User: What chemical problem does this site pose? The target is a 3'-phosphate/5'-hydroxy nucleic acid ligase from Actinomycetes, and the binder is a nanobody.

Target: METDSLPVRLPGARADTLMWARVEDVEQQALDQLRNISRLPWVHGLRVMPDVHLGKGATVGSVVAMRNAVSPAAVGVDIGCGMQAVRTSLTTADLPDDLHALRLAVEKAIPVGFSAHKSMPDVRRLGLNHGRFAGWDRFWERFGALHDDVQDRERKAKQQMGSLGGGNHFLELTSDDEGQVWLMLHSGSRNIGKEIAERHIYKAKGLDHNLGLPDRDLAVFLAGTAEMDAYLSDLYWAQEYAARNRAVMRTSVSNETLGKRSKGGLPAG

Starting nanobody: QVQLQESGGGLVQPGGSLRLSCAASGTISNIFLLGWYRQAPGKERELVASINDEGRALYAESVEGRFTISRDNVKNTLYLQMNSLKPEDTAMYYCRDFTSGSWGQGTQVTVSS

The predicted pose of the binder on its target:
């Protein structure tokens, strides 16, 4: 058999572990981590991508197929993190020669890092009170059903709606080879998503079936339990928060920066 | 509701072997994960081993290589084969169904000369 044929099975793994990388090209600590994950009773299989390397809890570059279980640590603390590309109504001819002032205007509209709005942006004025993002009152009413230990965070969550945060999150204006201007946005669920995730990770680590695991970051919720149902409910709320956060930022940039560009100007995109 | 009953405990000399059983009865459907716990006097209950419905097992470090967990899905019975027993293995052993949260009554294992 040719050893260069991908995918290959990971020797010593218990659950079905297929790799789109050669075993000799993967660091030993990552291979050991994959083997340990493959032994867990709720792991049905693993699929390992070429960029595989050692991670905290779960191996980076792996997809872990679980049966009757979900790992809140493997889902991560930036719940609902995602990327959008939005085609604007602008071309490069519509942009000023020096983009510094445009960058400052975007930064004024979109708080970054630890910054937040003084109050939640007016979603009706932004046109976000109908269609996909209708139902803001119901969305915020569901906040009361979240984990008890995040209930004091509602004001902060509202203030952070429409803000970028830090880390690998970004908002950029770019152009394509035809001069079309695009808005690129990478963002997540801000502080509230992190707080929700951390409380559920802590809760999972305390559950009986997770006591004695060799790596506490592998803790899971099991299907059919109240703690799984509570986690999924909070997770879905935080994912919706992240989607709404991106919509507010995208629309705020369009209205504040691109809508103010010039008279007779182009529609906000 | 799942009901669990352990058996097979007893007194054994160091280096000896025992086989524990746990019979599951009642409303039995989709028992995904079963396990054995133990509790020594004055200590907290600790997980010994767990096993899913396809026979995939996980062991505590202190017992790996010496204990073997298994299950018979036709008889709805969980087993723990304990070899090379040490005095430190002396404890009340409990069976658990992780989904329903049910526990058995326990069976005593005593390892002494």
């Amino acid at each position: 058999m040719e050893t260069d044929s991908l995918p290959v099975r990971l020797p010593g793994a218990r659950a079905d572990t297929l790799m789109w990388a050669r075993v000799e090209d993967v660091e030993q600590q990552a291979l050991d981590q994959l083997r340990n994950i493959s032994r867990l009773p709720w792991v049905h299989g693993l699929r390992v991508m070429p960029d595989v390397h050692l991670g905290k809890g779960a191996t980076v570059g792996s997809v872990v197929a679980m049966r009757n279980a979900v790992s809140p640590a493997a889902v991560g603390v930036d719940i609902g993190c995602g990327m959008q590309a939005v085609r604007t109504s602008l071309t490069t001819a519509d942009l000023p020669d020096d983009l510094h002032a445009l960058r400052l205007a975007v930064e004024k509209a979109i708080p970054v890092g630890f910054s937040a709005h003084k109050s939640m942006p007016d979603v009706r004025r932004l046109g976000l009170n109908h269609g996909r993002f209708a139902g803001w009152d119901r969305f915020w009413e569901r906040f009361g059903a979240l984990h008890d230990d995040v209930q004091d965070r509602e004001r902060k969550a509202k203030q952070q709606m429409g803000s970028l945060g830090g880390g690998n999150h970004f908002l950029e204006l770019t152009s394509d080879d035809e001069g079309q201007v695009w808005l690129m946005l990478h963002s997540g669920s801000r502080n509230i998503g992190k707080e929700i995730a951390e409380r559920h990770i802590y809760k999972a680590k305390g559950l009986d079936h997770n006591l004695g695991l060799p790596d506490r970051d592998l803790a899971v919720f099991l299907a059919g339990t109240a703690e799984m149902d509570a986690y999924l409910s909070d997770l879905y709320w935080a994912q919706e928060y992240a989607a709404r956060n991106r919509a507010v930022m995208r629309t705020s940039v369009s209205n504040e920066t691109l809508g103010k560009r010039s008279k007779g100007g182009l529609p906000a995109g | 509701q799942v009901q669990l009953q352990e058996s097979g405990g007893g007194l054994v000399q160091p280096g000896g072997s025992l086989r524990l059983s746990c019979a599951a009865s009642g409303t039995i459907s989709n028992i995904f994960l079963l396990g054995w716990y133990r509790q020594a006097p004055g200590k907290e209950r600790e997980l010994v081993a767990s096993i899913n419905d396809e026979g995939r097992a996980l062991y505590a470090e202190s017992v790996e290589g010496r204990f073997t967990i298994s299950r018979d899905n036709v008889k709805n019975t969980l087993y723990l084969q304990m070899n090379s027993l040490k005095p430190e293995d002396t404890a009340m052993y409990y069976c658990r169904d992780f989904t329903s949260g049910s526990w058995g009554q326990g069976t005593q294992v005593t390892v002494s000369s």

Expert: The site is mostly loops, with some helix, and it mixes nonpolar and charged groups. A binder has to cover the target's Pro41, Trp42 and Leu222 while accommodating Arg14, Arg39, Arg67 and Asp208 nearby. All structures and binding outcomes here are computed from models of the complex, not measured. Numbering runs sequentially along each chain, with no antibody scheme.

User: Each round mutates the working design, the best so far. What happens with tyrosine in place of Phe32, in the binder's CDR1?

Expert: It is predicted to impair binding severely. Phe32 rests against the target's Trp42, Arg67 and Asn68. The mutation adds only a hydroxyl, which may be awkward to bury here, but the variant has no reliable pose to confirm that.

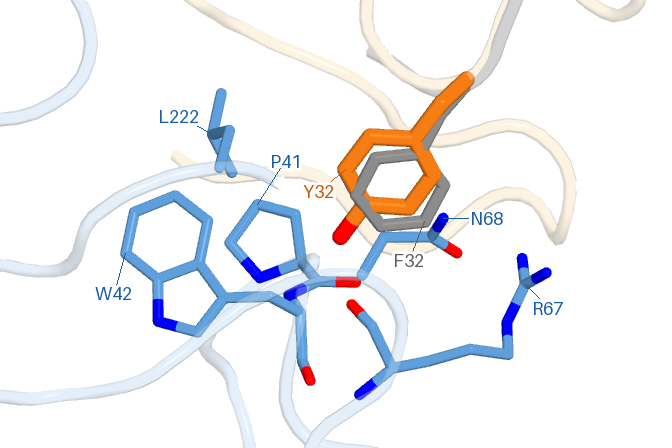
Tyrosine in place of Phe32, laid onto the earlier pose near target Trp42, Arg67 and Asn68, with the old side chain gray, the new one orange and target residues blue. Throughout, dashed lines are the polar contacts of just the one model drawn; only those that persist from model to model count as bonds in the text.

User: What about leucine in place of Glu54 in CDR2, with tyrosine in place of Phe98 in CDR3?

Expert: The pair underperforms badly in silico. Glu54 only grazes the target's Arg67, while Phe98 lies against its Asp208, His209 and Leu222. Losing an acid near an arginine or making that ring more polar could each matter, and the two cannot be separated.

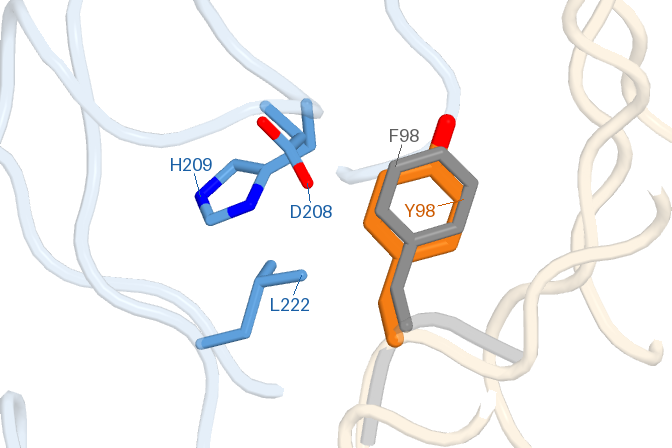
Tyrosine in place of Phe98, with target Asp208, His209 and Leu222.

User: And serine in place of Arg56 in CDR2, with tryptophan in place of Phe98?

Expert: This variant is expected to be a weaker binder. Arg56 leans on the target's Arg14 and Ala15 and hydrogen-bonds to the backbone of Ser38 and Val43. Serine probably lacks that reach, and tryptophan may crowd the space Phe98 fills, but the new placement is too uncertain to tell.

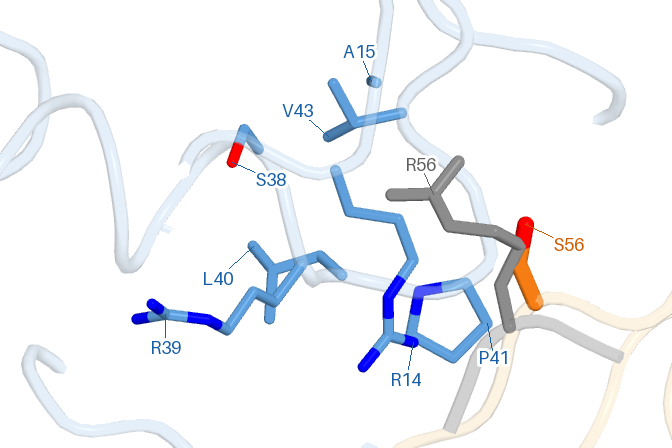
Serine in place of Arg56, with target Arg14, Ala15, Ser38 and Val43.

User: How does arginine in place of Ser50 fare with tyrosine in place of Asn52, both in CDR2?

Expert: Together they are predicted to impair binding greatly. Ser50 sits at the edge of contact with the target's Pro41, and Asn52 hydrogen-bonds to that proline's backbone. Both replacements are much larger, so either might push CDR2 off the loop.

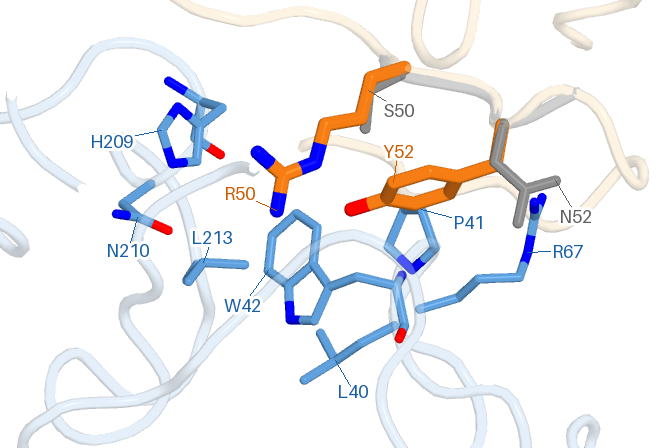
Arginine in place of Ser50 and tyrosine in place of Asn52, laid onto the earlier pose near target Pro41, Trp42 and His209.

User: What does lysine in place of Leu58, also in CDR2, do?

Expert: A far weaker binder is expected. Leu58 meets the nonpolar ring of the target's Pro41. The variant finds no dependable pose, plausibly because a charged group is costly to strip of water against such a surface.

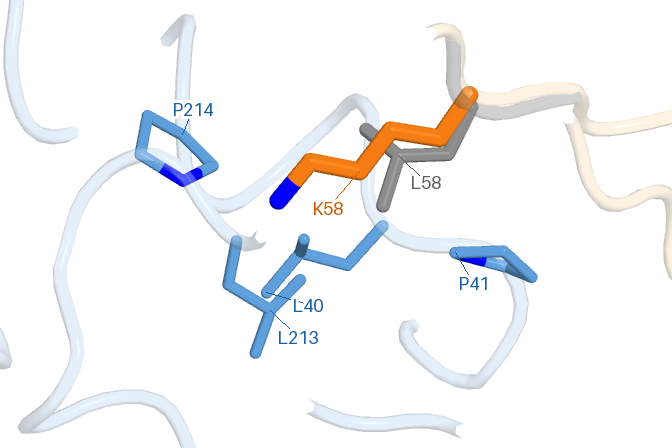
Lysine in place of Leu58, laid onto the earlier pose near target Pro41 and Leu213.

User: And tryptophan in place of Asn52?

Expert: It underperforms by a wide margin in silico. Asn52's small amide suits a close hydrogen bond to the target's Pro41 backbone, a geometry that a bulky indole is unlikely to reproduce. The same reasoning could apply to the earlier tyrosine here.

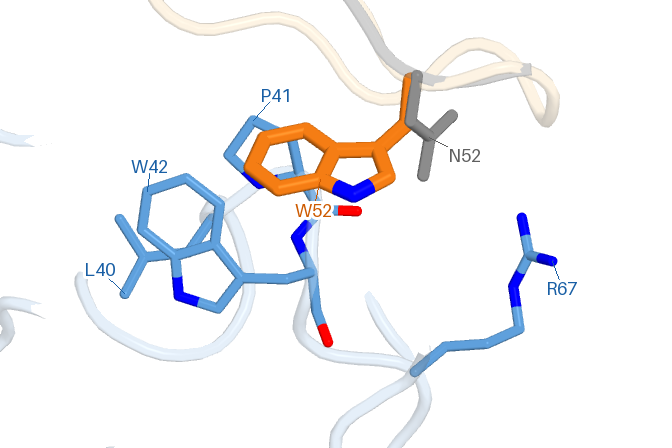
Tryptophan in place of Asn52, laid onto the earlier pose near target Pro41, Trp42 and Arg67.

User: What comes of glutamine in place of Phe32?

Expert: Predicted binding is heavily impaired. A flexible amide offers less flat surface than a ring to the target's Trp42, Arg67 and Asn68. Lost packing is a likely cause, though no trustworthy structure shows it.

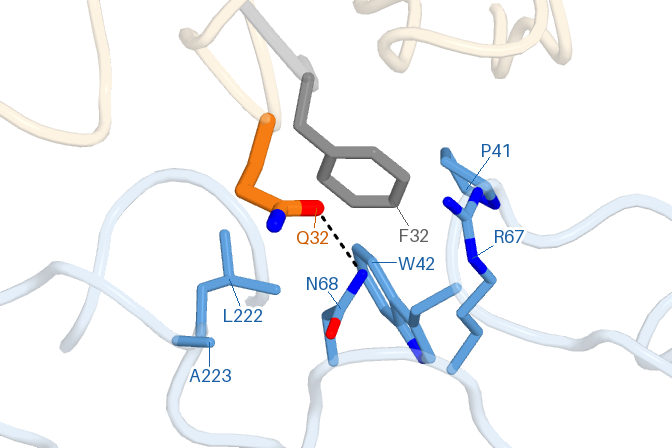
Glutamine in place of Phe32, with target Trp42, Arg67 and Asn68.

User: How about leucine in place of Asp53, in CDR2?

Expert: That is expected to make a much weaker binder. Asp53 forms a salt bridge with the target's Arg67. Leucine supplies neither charge nor hydrogen bonds, which presumably deprives the arginine of its partner.

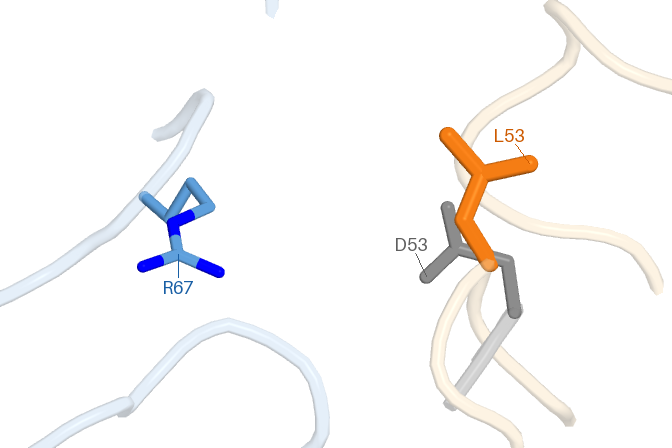
Leucine in place of Asp53, with target Arg67.

User: What about tyrosine in place of Phe32, together with lysine in place of Gly101 in CDR3?

Expert: This pair outperforms the starting design in silico. Gly101 has no consistent contact, whereas Lys101 reaches a salt bridge with the target's Glu227, on a helix. Tyr32 keeps the packing on Arg67 and Asn68, gives up Trp42, and hydrogen-bonds to the Arg67 backbone.

Other binder residues adjust. Tyr37 gains a hydrogen bond to Asp208, and the Ala57 backbone gains one to Arg14. Arg56 trades its contacts with Arg14, Ala15 and Ser38 for packing on Pro41.

Since tyrosine alone fares badly, Lys101 makes the difference in that background, perhaps by anchoring a pose in which the hydroxyl has a partner. Lysine alone is untested. Both mutations enter the working design.

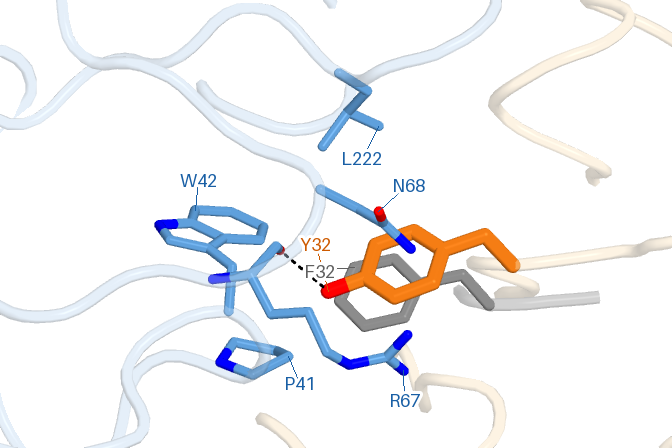
Tyrosine in place of Phe32, with target Trp42, Arg67 and Asn68.

User: On that design, what does aspartate in place of Leu58 do?

Expert: It is predicted to impair binding sharply. Leu58 still covers the target's Pro41, and aspartate is short and strongly hydrated. With both charges disfavored here, the position appears to need nonpolar surface.

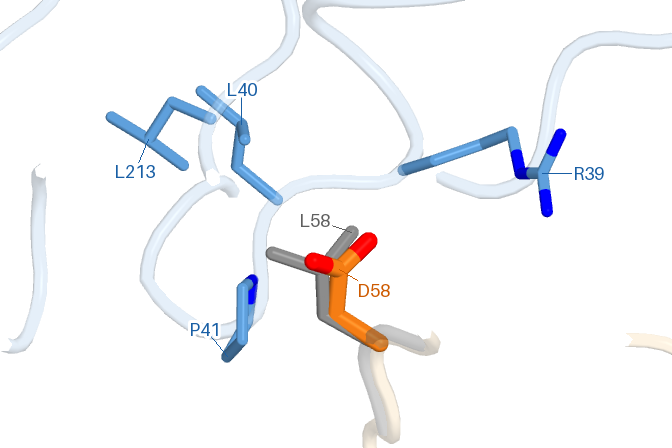
Aspartate in place of Leu58, laid onto the earlier pose near target Arg39 and Pro41.

User: And asparagine in place of Asp53?

Expert: The variant falls far behind, underperforming the working design in silico. Asparagine keeps roughly the same shape but cannot form the salt bridge to the target's Arg67. Taken with the leucine result, this suggests that the charge itself matters.

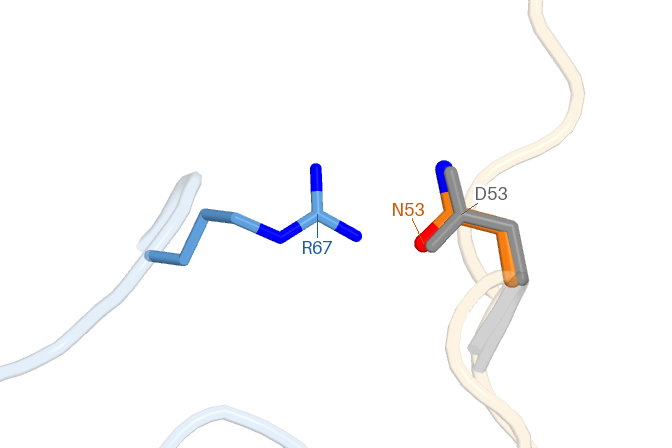
Asparagine in place of Asp53, laid onto the earlier pose near target Arg67.

User: What happens with arginine in place of Leu33 in CDR1, plus lysine in place of Arg56?

Expert: The expected result is a much weaker binder. Leu33 nestles among the target's Pro41, Trp42 and Leu222, an unpromising place for a charge. Lysine retains Arg56's charge but loses its flat guanidinium group beside Pro41. Either mutation could be responsible.

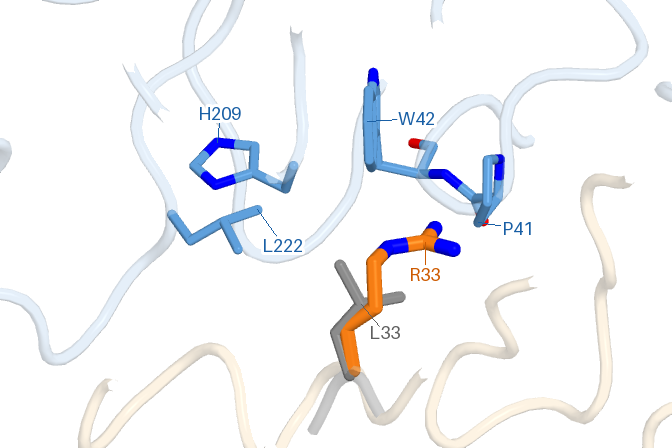
Arginine in place of Leu33, laid onto the earlier pose near target Pro41, Trp42 and Leu222.

User: How does phenylalanine in place of Arg56 do with lysine in place of Ala57, in CDR2?

Expert: They strongly underperform in silico. Arg56 packs against the target's Pro41, close to the like charge of Arg14, to which the Ala57 backbone hydrogen-bonds. Phenylalanine removes one positive charge, but lysine adds one next door. Without a settled pose, their effects stay entangled.

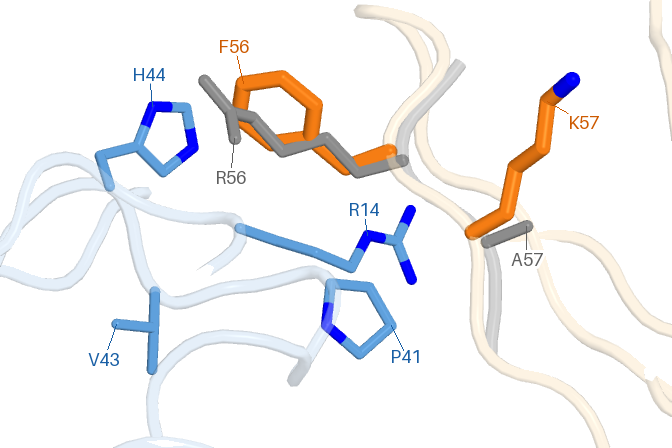
Phenylalanine in place of Arg56 and lysine in place of Ala57, with target Arg14, Pro41 and Val43.

User: And threonine in place of both Arg56 and Ala57?

Expert: The prediction is that binding is greatly impaired. A short side chain at 56 may miss the target's Pro41, and a branched one at 57 may disturb the backbone bond to Arg14. Removing the like charge does not compensate in this pair.

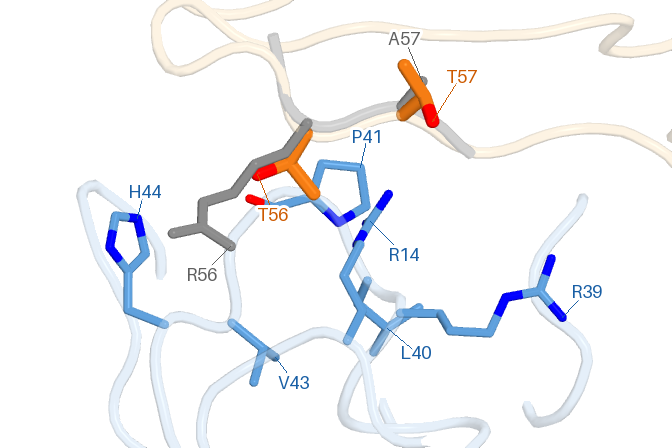
Threonine in place of both Arg56 and Ala57, laid onto the earlier pose near target Arg14 and Pro41.

User: What about leucine in place of Arg56?

Expert: It is expected to be a far weaker binder. Leucine could in principle cover the target's Pro41 and avoid repelling Arg14, so those contacts do not explain the loss. This single mutation does isolate position 56, where arginine's length and hydrogen-bonding ability may be what counts.

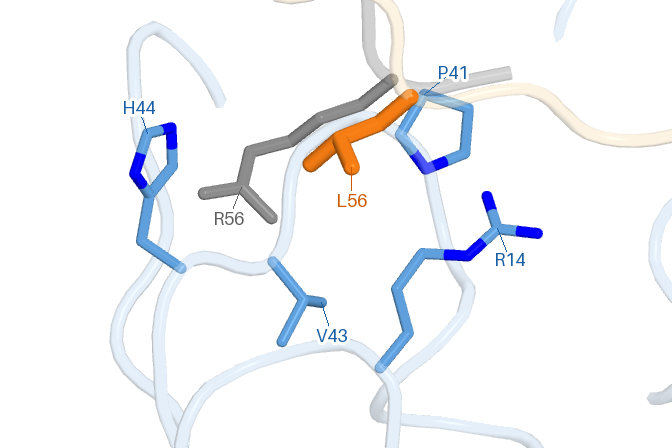
Leucine in place of Arg56, with target Arg14, Pro41 and Val43.

User: What does leucine in place of Ser50 do?

Expert: It is predicted to improve binding. Serine only brushes the target's Pro41, and leucine makes similarly light contact with Trp42 and His209, while the binder's Tyr37 loses a hydrogen bond to Asp208. These contacts explain little, though a medium-sized nonpolar group may fill spare room without the charge and length of the earlier arginine. Leu50 joins the working design.

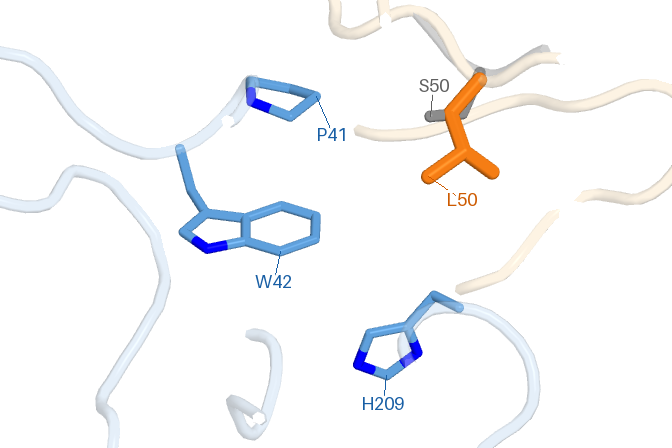
Leucine in place of Ser50, with target Pro41, Trp42 and His209.

User: And isoleucine in place of Arg96, in CDR3?

Expert: It outperforms the working design in silico and is kept. Arg96 forms a salt bridge with the target's Asp208, which isoleucine hardly reaches. The binder's Leu50 now packs against His209, so a closer nonpolar fit may outweigh the lost ion pair. Salt bridges carry a desolvation cost and do not always repay it.

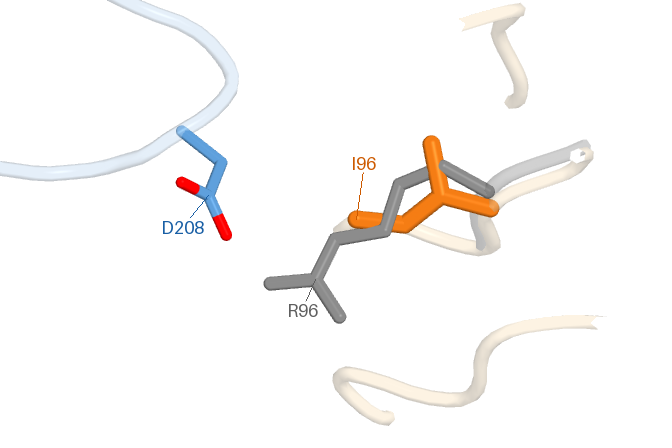
Isoleucine in place of Arg96, with target Asp208.

User: Which design is best overall?

Expert: The one carrying Tyr32, Leu50, Ile96 and Lys101. It is expected to be a far stronger binder than the starting nanobody, and its interface is modelled with confidence.

Final nanobody: QVQLQESGGGLVQPGGSLRLSCAASGTISNIYLLGWYRQAPGKERELVALINDEGRALYAESVEGRFTISRDNVKNTLYLQMNSLKPEDTAMYYCIDFTSKSWGQGTQVTVSS

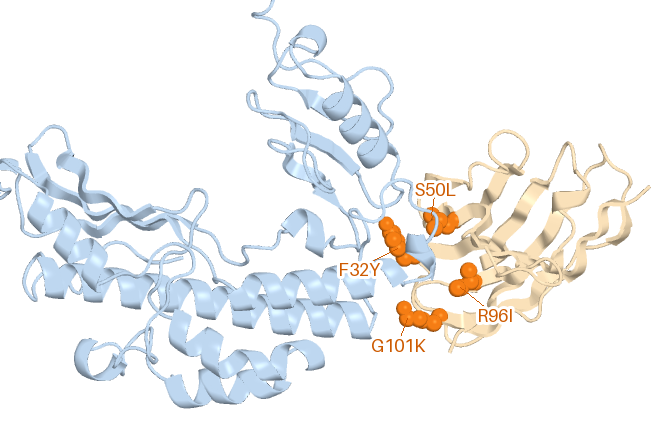
The whole final complex, with the target pale blue, the binder pale orange and side chains that differ from the start as orange spheres.

User: So what does this target want from a binder?

Expert: The predictions favor nonpolar cover over the target's Pro41, Trp42, His209 and Leu222, supplied by the binder's Leu33, Leu50 and Leu58. Phe98 adds packing on Asp208 and His209, though it is never varied alone. Along the Pro41 loop, they favor compact Asn52 and long Arg56, which hydrogen-bond to the backbone of Pro41 and Val43, respectively.

Around that patch, they favor an acid at binder position 53 for the target's Arg67, joined in the final model by Glu54, and lysine at 101 for Glu227. Position 32 suits an aromatic ring, with tyrosine favored only alongside Lys101. Isoleucine is preferred to arginine at 96, with the framework's Tyr37 and Arg45 engaging Asp208 in the final model.

The predictions argue against a charge at 58, a bulky ring at 52, glutamine at 32, neutralizing Asp53 and replacing Arg56. Charges at 33 and 50 also look risky, but that evidence comes only from paired mutations.